# Fitting a nanobody to a thioredoxin-like fold

A tryptophan stands on a helix of our target, a thioredoxin-like fold domain-containing protein. Around it lie methionines, small hydrophobic side chains and loops with exposed backbone. The binder facing this patch is a 112-residue nanobody.

Target sequence: MASLQSLSVPGCVECKKFDDWWSKNSPLFPGVKYEKIVMGEDPRWQELVLKYQIMSSPGILVDGELFSSGGVNTAKLTEKLSAIGGSALGGKELGG

Starting nanobody: EVQLVESGGGLVQAGGSLRLSCVASGITIEDHYMAWYRQPPGNERDWVATIRKSRTFYADSVKGRFTVSRDNAKNTLYLQMNSLEPEDTATYYCWDFDTKIWGQGTLVTVSS

This is the structural model for those sequences.
């Protein structure tokens, strides 16, 4: 079971874009456990941004490792989640 | 009473610069998570930048053009805005995540 975490800031435009993408594409990744960690709502936000020296939003962690910060390359994230799943759950980005 | 008061907004040509200030009174902001937000006409209030101590965070749309900073002796938050674009036109608000207080805003208009 792979984990996916986003480190979000309220009112962040790129965070909203990622939320929309995940909402539409999460059925392609049934083996992925997703968690949104919001600045000011979840104390883990500060701990994680300091640990990974994140300076943009959203911060994306896959299996506890930094994948990206700022705008998200969803094609590359799809590849990462499929590879980390180990069983190739067949995740494909639903195209634009 | 706790207040955040923004200033420095105005009309500027595309490519120009402005520096916004947010003066805090009734609280000390030195160790707070302080942020700038902006509300473009007819839109929601969007996050721009956050600062706490020496760490800064930026929205993608402003990274490399805007710099958030703080002067603790003056209890003041700043936003240096360079290479302004018409899409930066908005009312800019100071926000304190720790106290959950908004400023009243300062209008920035960037003309093409």
């Amino acid at each position: 079971m792979a984990s996916l975490q986003s480190l979000s800031v309220p009112g962040c435009v790129e965070c909203k874009k990622f939320d929309d993408w995940w909402s539409k594409n999460s059925p392609l990744f049934p083996g992925v456990k997703y968690e949104k960690i919001v600045m000011g709502e979840d104390p883990r936000w500060q701990e994680l941004v300091l640990k990974y020296q994140i300076m943009s939003s959203p911060g994306i962690l896959v299996d506890g490792e930094l994948f990206s910060s700022g705008g998200v390359n969803t094609a590359k994230l799809t590849e990462k989640l499929s590879a980390i799943g180990g069983s190739a759950l067949g995740g494909k980005e639903l195209g634009g | 009473e706790v207040q955040l008061v923004e200033s420095g907004g105005g009309l500027v040509q595309a490519g120009g610069s402005l520096r916004l200030s947010c003066v805090a009174s009734g609280i000390t902001i030195e160790d707070h998570y302080m942020a700038w937000y902006r509300q473009p006409p007819g839109n929601e209030r969007d996050w721009v930048a956050t600062i706490r101590k020496s760490r800064t965070f930026y929205a993608d749309s402003v990274k490399g053009r805007f710099t958030v900073s703080r002067d603790n002796a003056k209890n003041t938050l700043y936003l240096q805005m360079n290479s302004l674009e018409p899409e930066d036109t908005a009312t800019y608000y100071c926000w304190d995540f720790d106290t959950k207080i908004w400023g009243q805003g300062t209008l920035v208009t960037v003309s093409s």

All structures and binding effects here are predictions from computer-built interfaces, not measurements. Residues are numbered sequentially along each chain, with no antibody numbering scheme.

The tryptophan is the target's W45, and at the start it touches the binder's Y33 in CDR1 and F57 in CDR2. The binder's framework residues Y37 and W47 lie along the target loop from V9 to C12. Each mutant is compared with the reference, meaning the best design so far.

## 1. Which way does R52L/Y58L move binding?

Predicted binding deteriorates sharply. In the binder's CDR2, L52 reaches target Q46 and L50, where arginine only grazed Q46. But L58 loses the backbone hydrogen bond that tyrosine made with target M55, and binder Y33 slips off target M39 and W45. These losses may outweigh the new packing, though neither swap can be blamed alone. The starting design remains the reference.

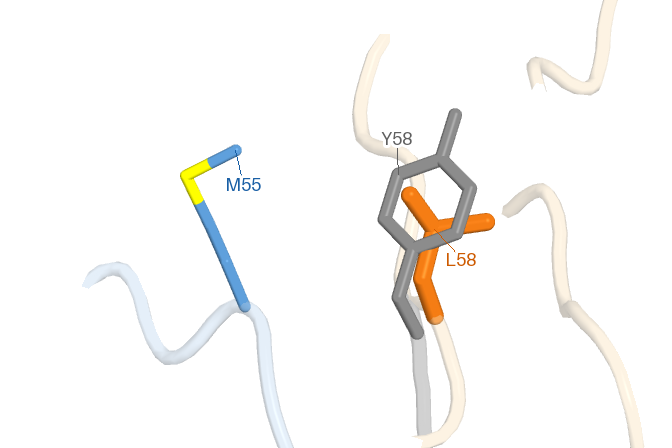
Y58L beside target M55, with the old side chain in gray, the new one in orange and the target in blue. Dashes in these pictures mark polar contacts in a single prediction; the text goes by what most predictions agree on, which may be fewer bonds.

## 2. What does Y58R/F97Y do to binding strength?

Modelled binding strength decreases. Binder R58 keeps the backbone bond to target M55 and adds one to S56. In CDR3, F97 rested against target P10 and M39, whereas tyrosine moves to G40 and bonds with its backbone. Binder T50 also loses target M39, so the new hydrogen bonds may be poor payment for the hydrophobic contact given up.

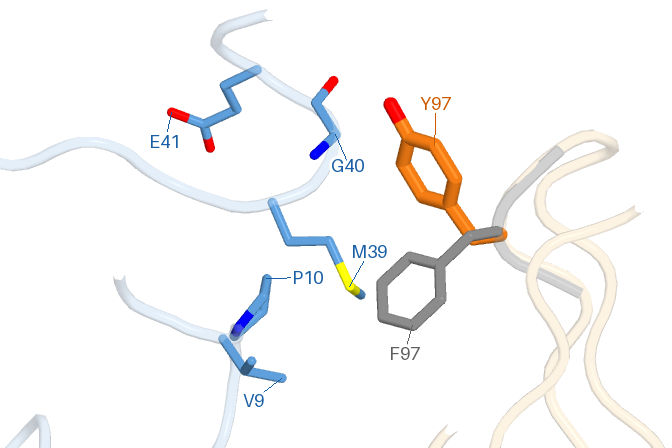
F97Y with target residues including P10, M39 and G40.

## 3. How does R55M affect the favourability of binding?

Computed favourability goes down. At this CDR2 position, arginine and methionine both lean on target L50. The contacts do not explain the decline.

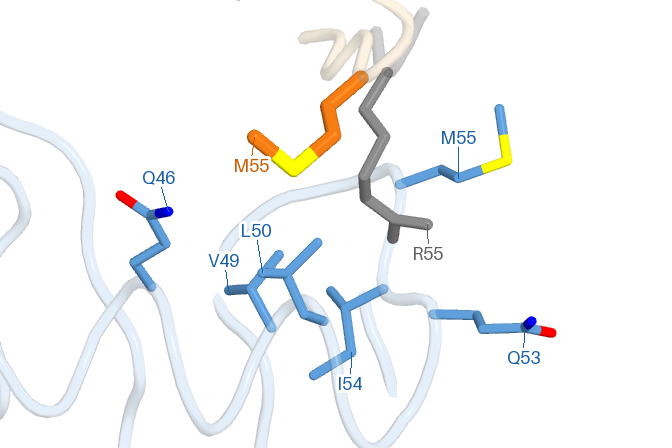
R55M near target V49, L50, Q53 and I54.

## 4. How does binding respond to R52V/F57L?

Binding is predicted to improve. Binder V52 settles against target Q46, which arginine only brushed. L57 keeps the phenylalanine's contacts with target W45, V49, I54 and M55 and adds S56. Elsewhere, binder R55 reaches target Q53, and binder D60 bonds to target S56.

Smaller hydrophobic side chains may let CDR2 sit more snugly, although the credit belongs to the pair. Both swaps enter the reference.

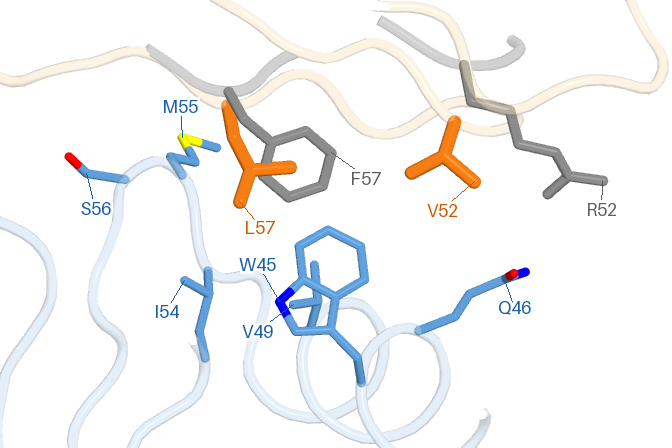
R52V and F57L with target W45, Q46, V49, I54, M55 and S56.

## 5. Does Y58N/A59S alter binding strength?

Predicted strength decreases. In CDR2, N58 retains the backbone bonds to target M55 and S56, and S59 skims S56 just as alanine did. With the contacts unchanged, the cause is unclear.

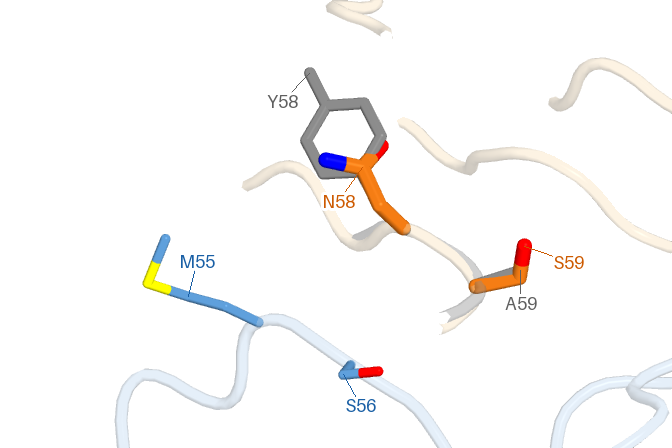
Y58N and A59S beside target M55 and S56.

## 6. Is binding more or less favourable with V52I/L57I?

Favourability goes down in the model. Binder I52 adds target W45 to its contact with Q46, but I57 loses target I54, and binder Y33 parts from target M39 and W45. Isoleucine branches closer to the backbone than leucine, which may suit position 57 less well. Extra bulk at 52 could also contribute.

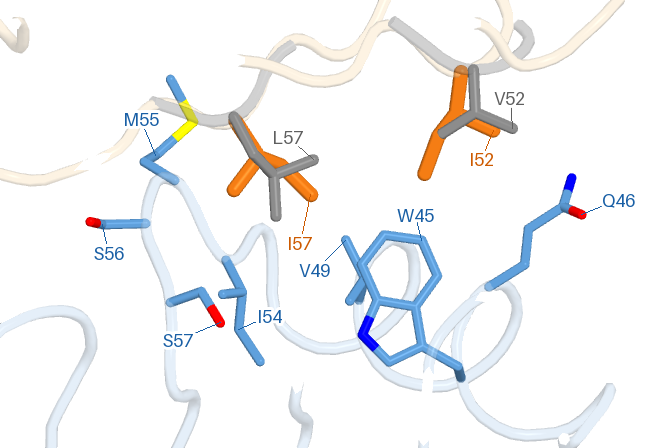
V52I and L57I with target residues including W45, Q46, V49 and I54.

## 7. In which direction does F97W/K100L shift binding?

Computed binding deteriorates greatly. In CDR3, W97 keeps target M39 but trades P10 for G40. Binder K100 had a glancing contact with target G40, and leucine finds no lasting partner. The larger ring may fit poorly beside the target's proline, but the paired swap leaves that uncertain.

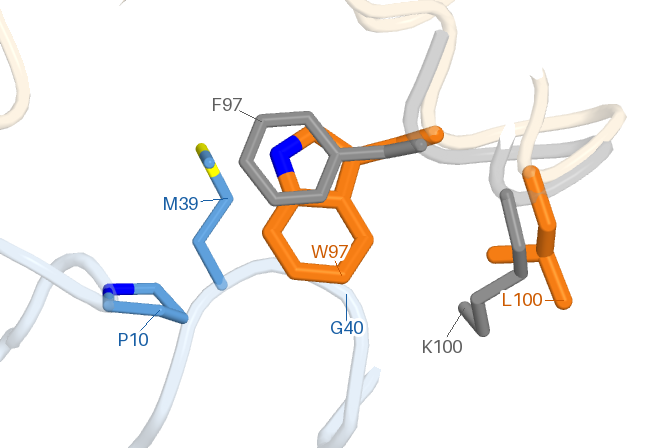
F97W and K100L with target P10, M39 and G40.

## 8. What is the impact of R55Y on binding strength?

Predicted strength is essentially unaffected. The binder's new tyrosine keeps arginine's contacts with target V49, L50 and Q53, adds I54, and hydrogen bonds to the backbone of V49, Q53 and I54. Polar groups must shed water to pair up, which may cancel the gain. The reference keeps R55.

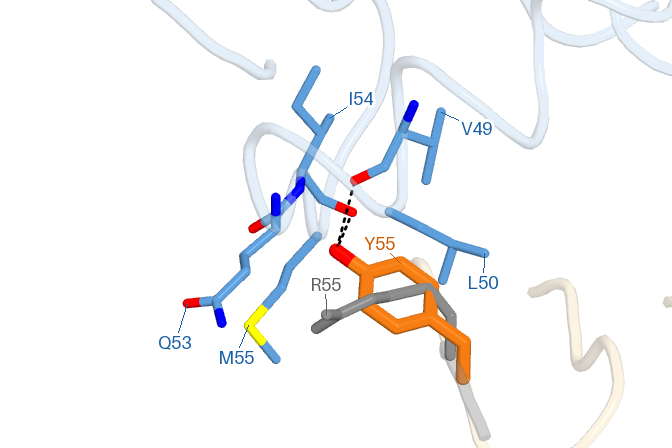
R55Y with target V49, L50, Q53, I54 and M55.

## 9. What happens to the favourability of binding with L57Q?

It is predicted to drop steeply. Binder Q57 still touches target W45 and M55 and bonds to the backbone of I54, but it gives up leucine's packing against V49, I54 and S56. A polar amide seems a poor substitute in this largely hydrophobic spot.

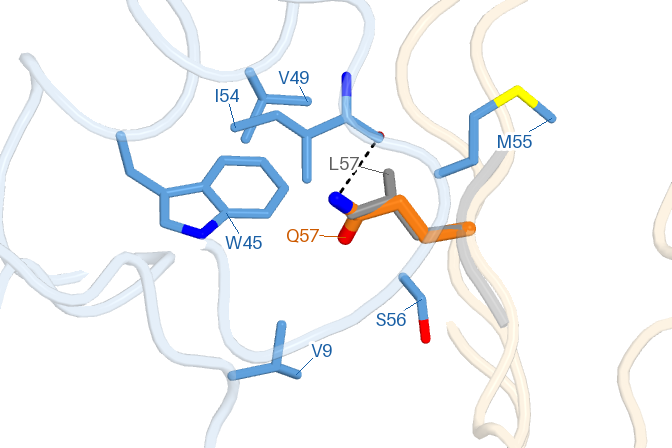
L57Q with target residues including W45, V49, I54 and M55.

## 10. Which way does binding go with L57Y?

Modelled binding deteriorates severely. Leucine sat among target W45, V49, I54, M55 and S56, but the tyrosine mutant yields no reliable bound structure. Its size or its hydroxyl could be responsible, though there are no trustworthy new contacts to judge by.

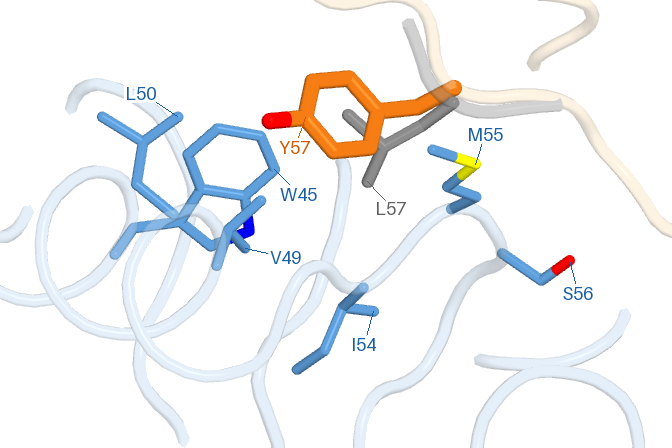
L57Y with target residues including W45, V49, I54 and M55.

## 11. How does V52L/Y58R change binding strength?

Computed strength decreases. Binder L52 touches target W45 in place of Q46, while binder Y33 loses its own contact with that tryptophan. R58 preserves the backbone bonds to target M55 and S56. As in mutant 6, a larger residue at 52 may be competing with Y33 for room, though losing the tyrosine at 58 could matter too.

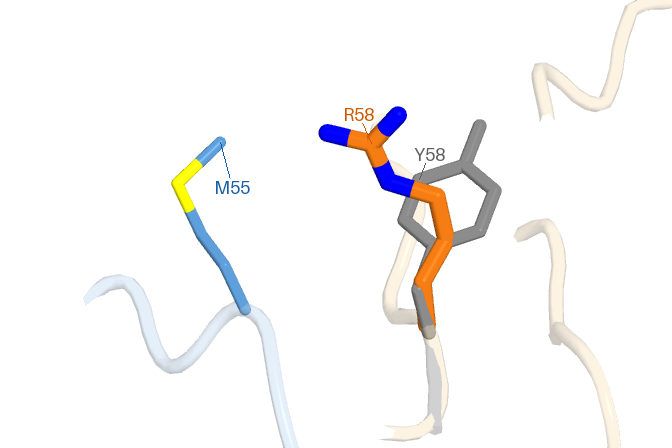
Y58R beside target M55.

## 12. How does T50F affect the thermodynamics of binding?

Predicted favourability falls a long way. In CDR2, threonine touched target M39, and phenylalanine reaches W45 as well. However, binder L57 loses target W45, binder R55 loses target Q53, and binder W47 no longer rests on target G11. New framework contacts with target G11 and V13 apparently fail to compensate. The ring seems to make room for itself at its neighbours' expense.

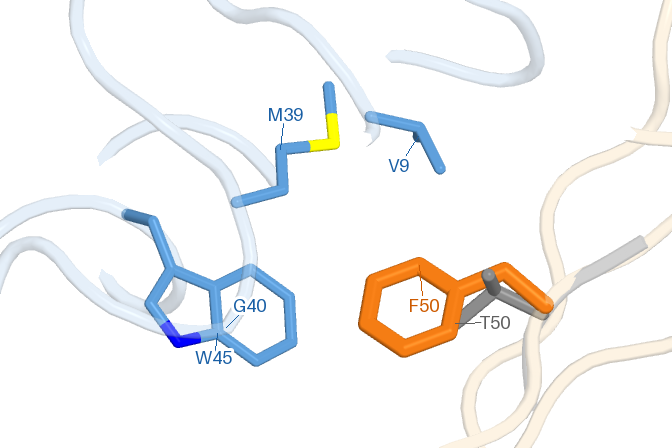
T50F with target V9, M39, G40 and W45.

## 13. How does binding fare with L57N?

It is expected to deteriorate sharply. The model cannot place this mutant with confidence, so nothing can be said about the asparagine's contacts. Together with L57Q, the result suggests that the target surface around V49 and I54 prefers a nonpolar partner.

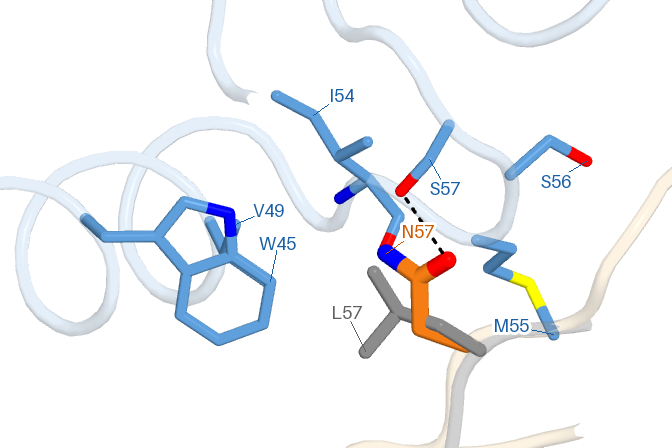
L57N with target residues including W45, V49, I54 and M55.

## 14. What does A59G mean for binding strength?

Strength decreases in the prediction. Alanine and glycine both make only faint contact with target S56, while binder Y33 loses target W45. Glycine allows more backbone motion and might loosen CDR2, but the local contacts offer no explanation.

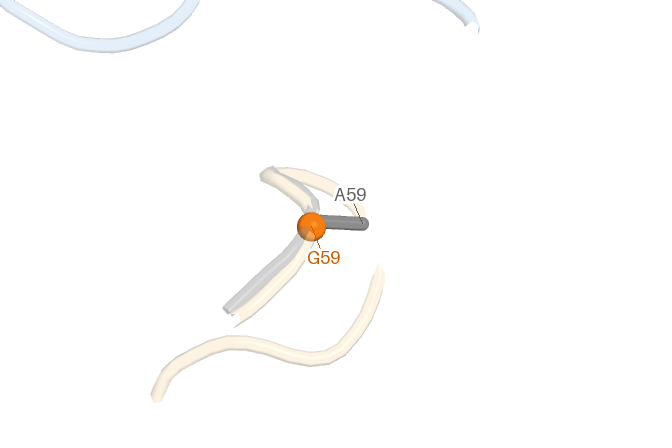
A59G, with no target residue close enough to be drawn.

## 15. Does R55H change how favourable binding is?

Computed favourability goes up. Binder H55 keeps target L50 and Q53, lets go of V49, and hydrogen bonds to the backbone of I54. The gain comes despite the loss of a salt bridge between binder E44 and target K16.

Tyrosine also bonded to target I54 without benefit, so that bond is unlikely to be the whole story. Histidine's compact polar ring may simply fit more easily. R55H joins the reference.

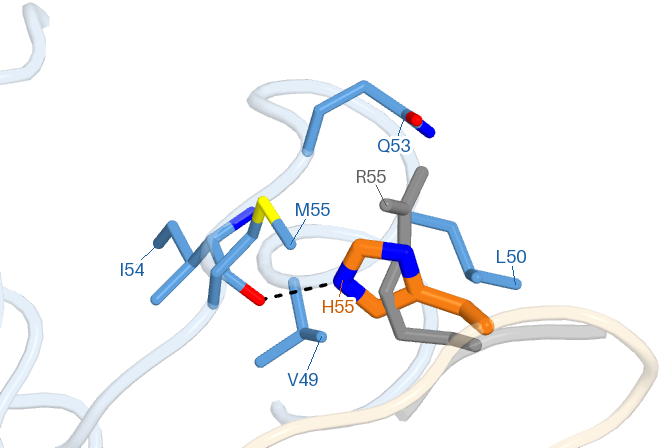
R55H with target V49, L50, Q53, I54 and M55.

## 16. In which direction does Y33S move binding?

Predicted binding improves. In the reference, this CDR1 tyrosine touches and hydrogen bonds to target Q46, whereas serine sits against W45. Binder V52 gains target L50, binder W47 gains target S56, and binder L57 exchanges target W45 for M39. Binder D46 and T50 lose target V13 and M39, respectively.

Removing a large ring plausibly lets the surrounding side chains settle around the target helix. Y33S is carried into the reference.

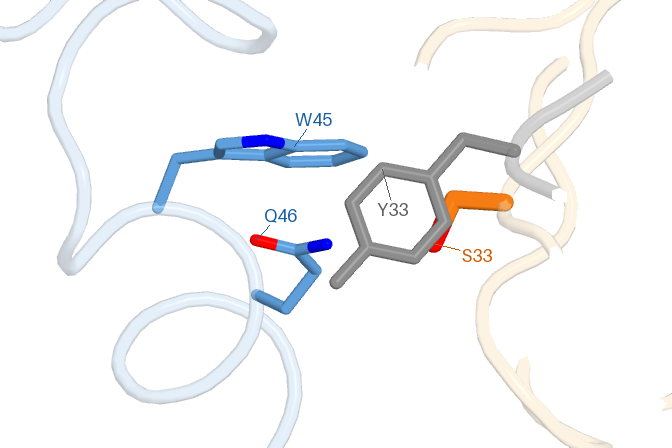
Y33S beside target W45 and Q46.

## 17. What effect does V52S/F97Y have on binding strength?

Modelled strength decreases. By now binder V52 touches target W45, Q46, V49 and L50, and serine replaces all that with a hydrogen bond to Q46. Binder F97 spans target V9, M39, G40 and W45, while tyrosine keeps only M39.

Some earlier contacts return, including binder T50 with target M39, but binder S33 and K53 lose target W45 and L50. Both swaps shed hydrophobic packing, so either could be responsible.

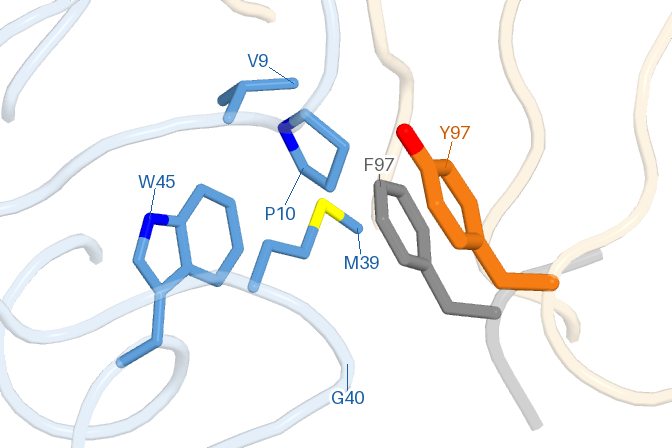
F97Y with target V9, P10, M39, G40 and W45.

## 18. How does L57Y affect favourability alongside S33 and H55?

Predicted favourability goes down. This time the tyrosine can be placed: it keeps target I54, M55 and S56, gains V9 and V49, and loses M39. Binder F97 loses target V9, hinting that the rings compete for space. The penalty is milder than in mutant 10, perhaps because S33 leaves more room, but leucine stays.

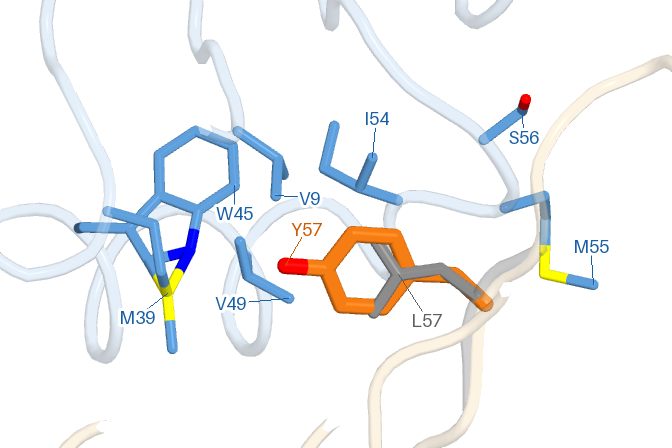
L57Y with target residues including V9, M39, V49, I54 and M55.

## What this target wants from a binder

The best design is mutant 16, which carries Y33S/R52V/R55H/F57L. It is predicted to bind far better than the starting nanobody, and its interface is modelled with confidence.

Final sequence: EVQLVESGGGLVQAGGSLRLSCVASGITIEDHSMAWYRQPPGNERDWVATIVKSHTLYADSVKGRFTVSRDNAKNTLYLQMNSLEPEDTATYYCWDFDTKIWGQGTLVTVSS

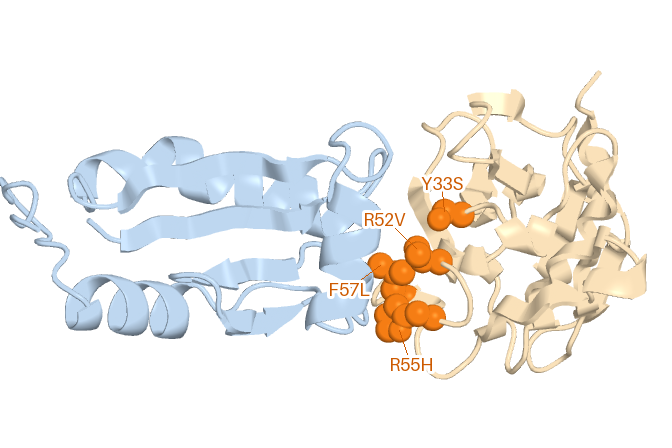
The final complex, with the target in pale blue, the binder in pale orange and the side chains that differ from the start as orange spheres.

The predictions favour a hydrophobic centre of carefully limited size. Leucine at binder position 57 covers target M39, I54, M55 and S56, and it outperforms glutamine, asparagine and tyrosine. Binder V52 lies along the target helix, and binder F97 spans target V9, M39, G40 and W45. Valine and phenylalanine look preferable there, although that evidence comes only from paired swaps.

Beside target W45, the models favour small side chains: serine over tyrosine at binder position 33, and threonine over phenylalanine at 50. At binder position 55 they favour histidine, a compact polar ring that reaches the backbone of target I54.

Hydrogen bonds to the target backbone frame this centre, linking binder Y37, W47, Y58 and D60 to target P10, G11, M55 and G71, respectively. Of these binder residues only Y58 is varied, always with another swap and always with a predicted loss, so keeping it and its neighbour A59 is the cautious choice.

The predictions argue against bulk that displaces neighbours, glycine at binder position 59, and giving up hydrophobic packing in the centre for an extra hydrogen bond.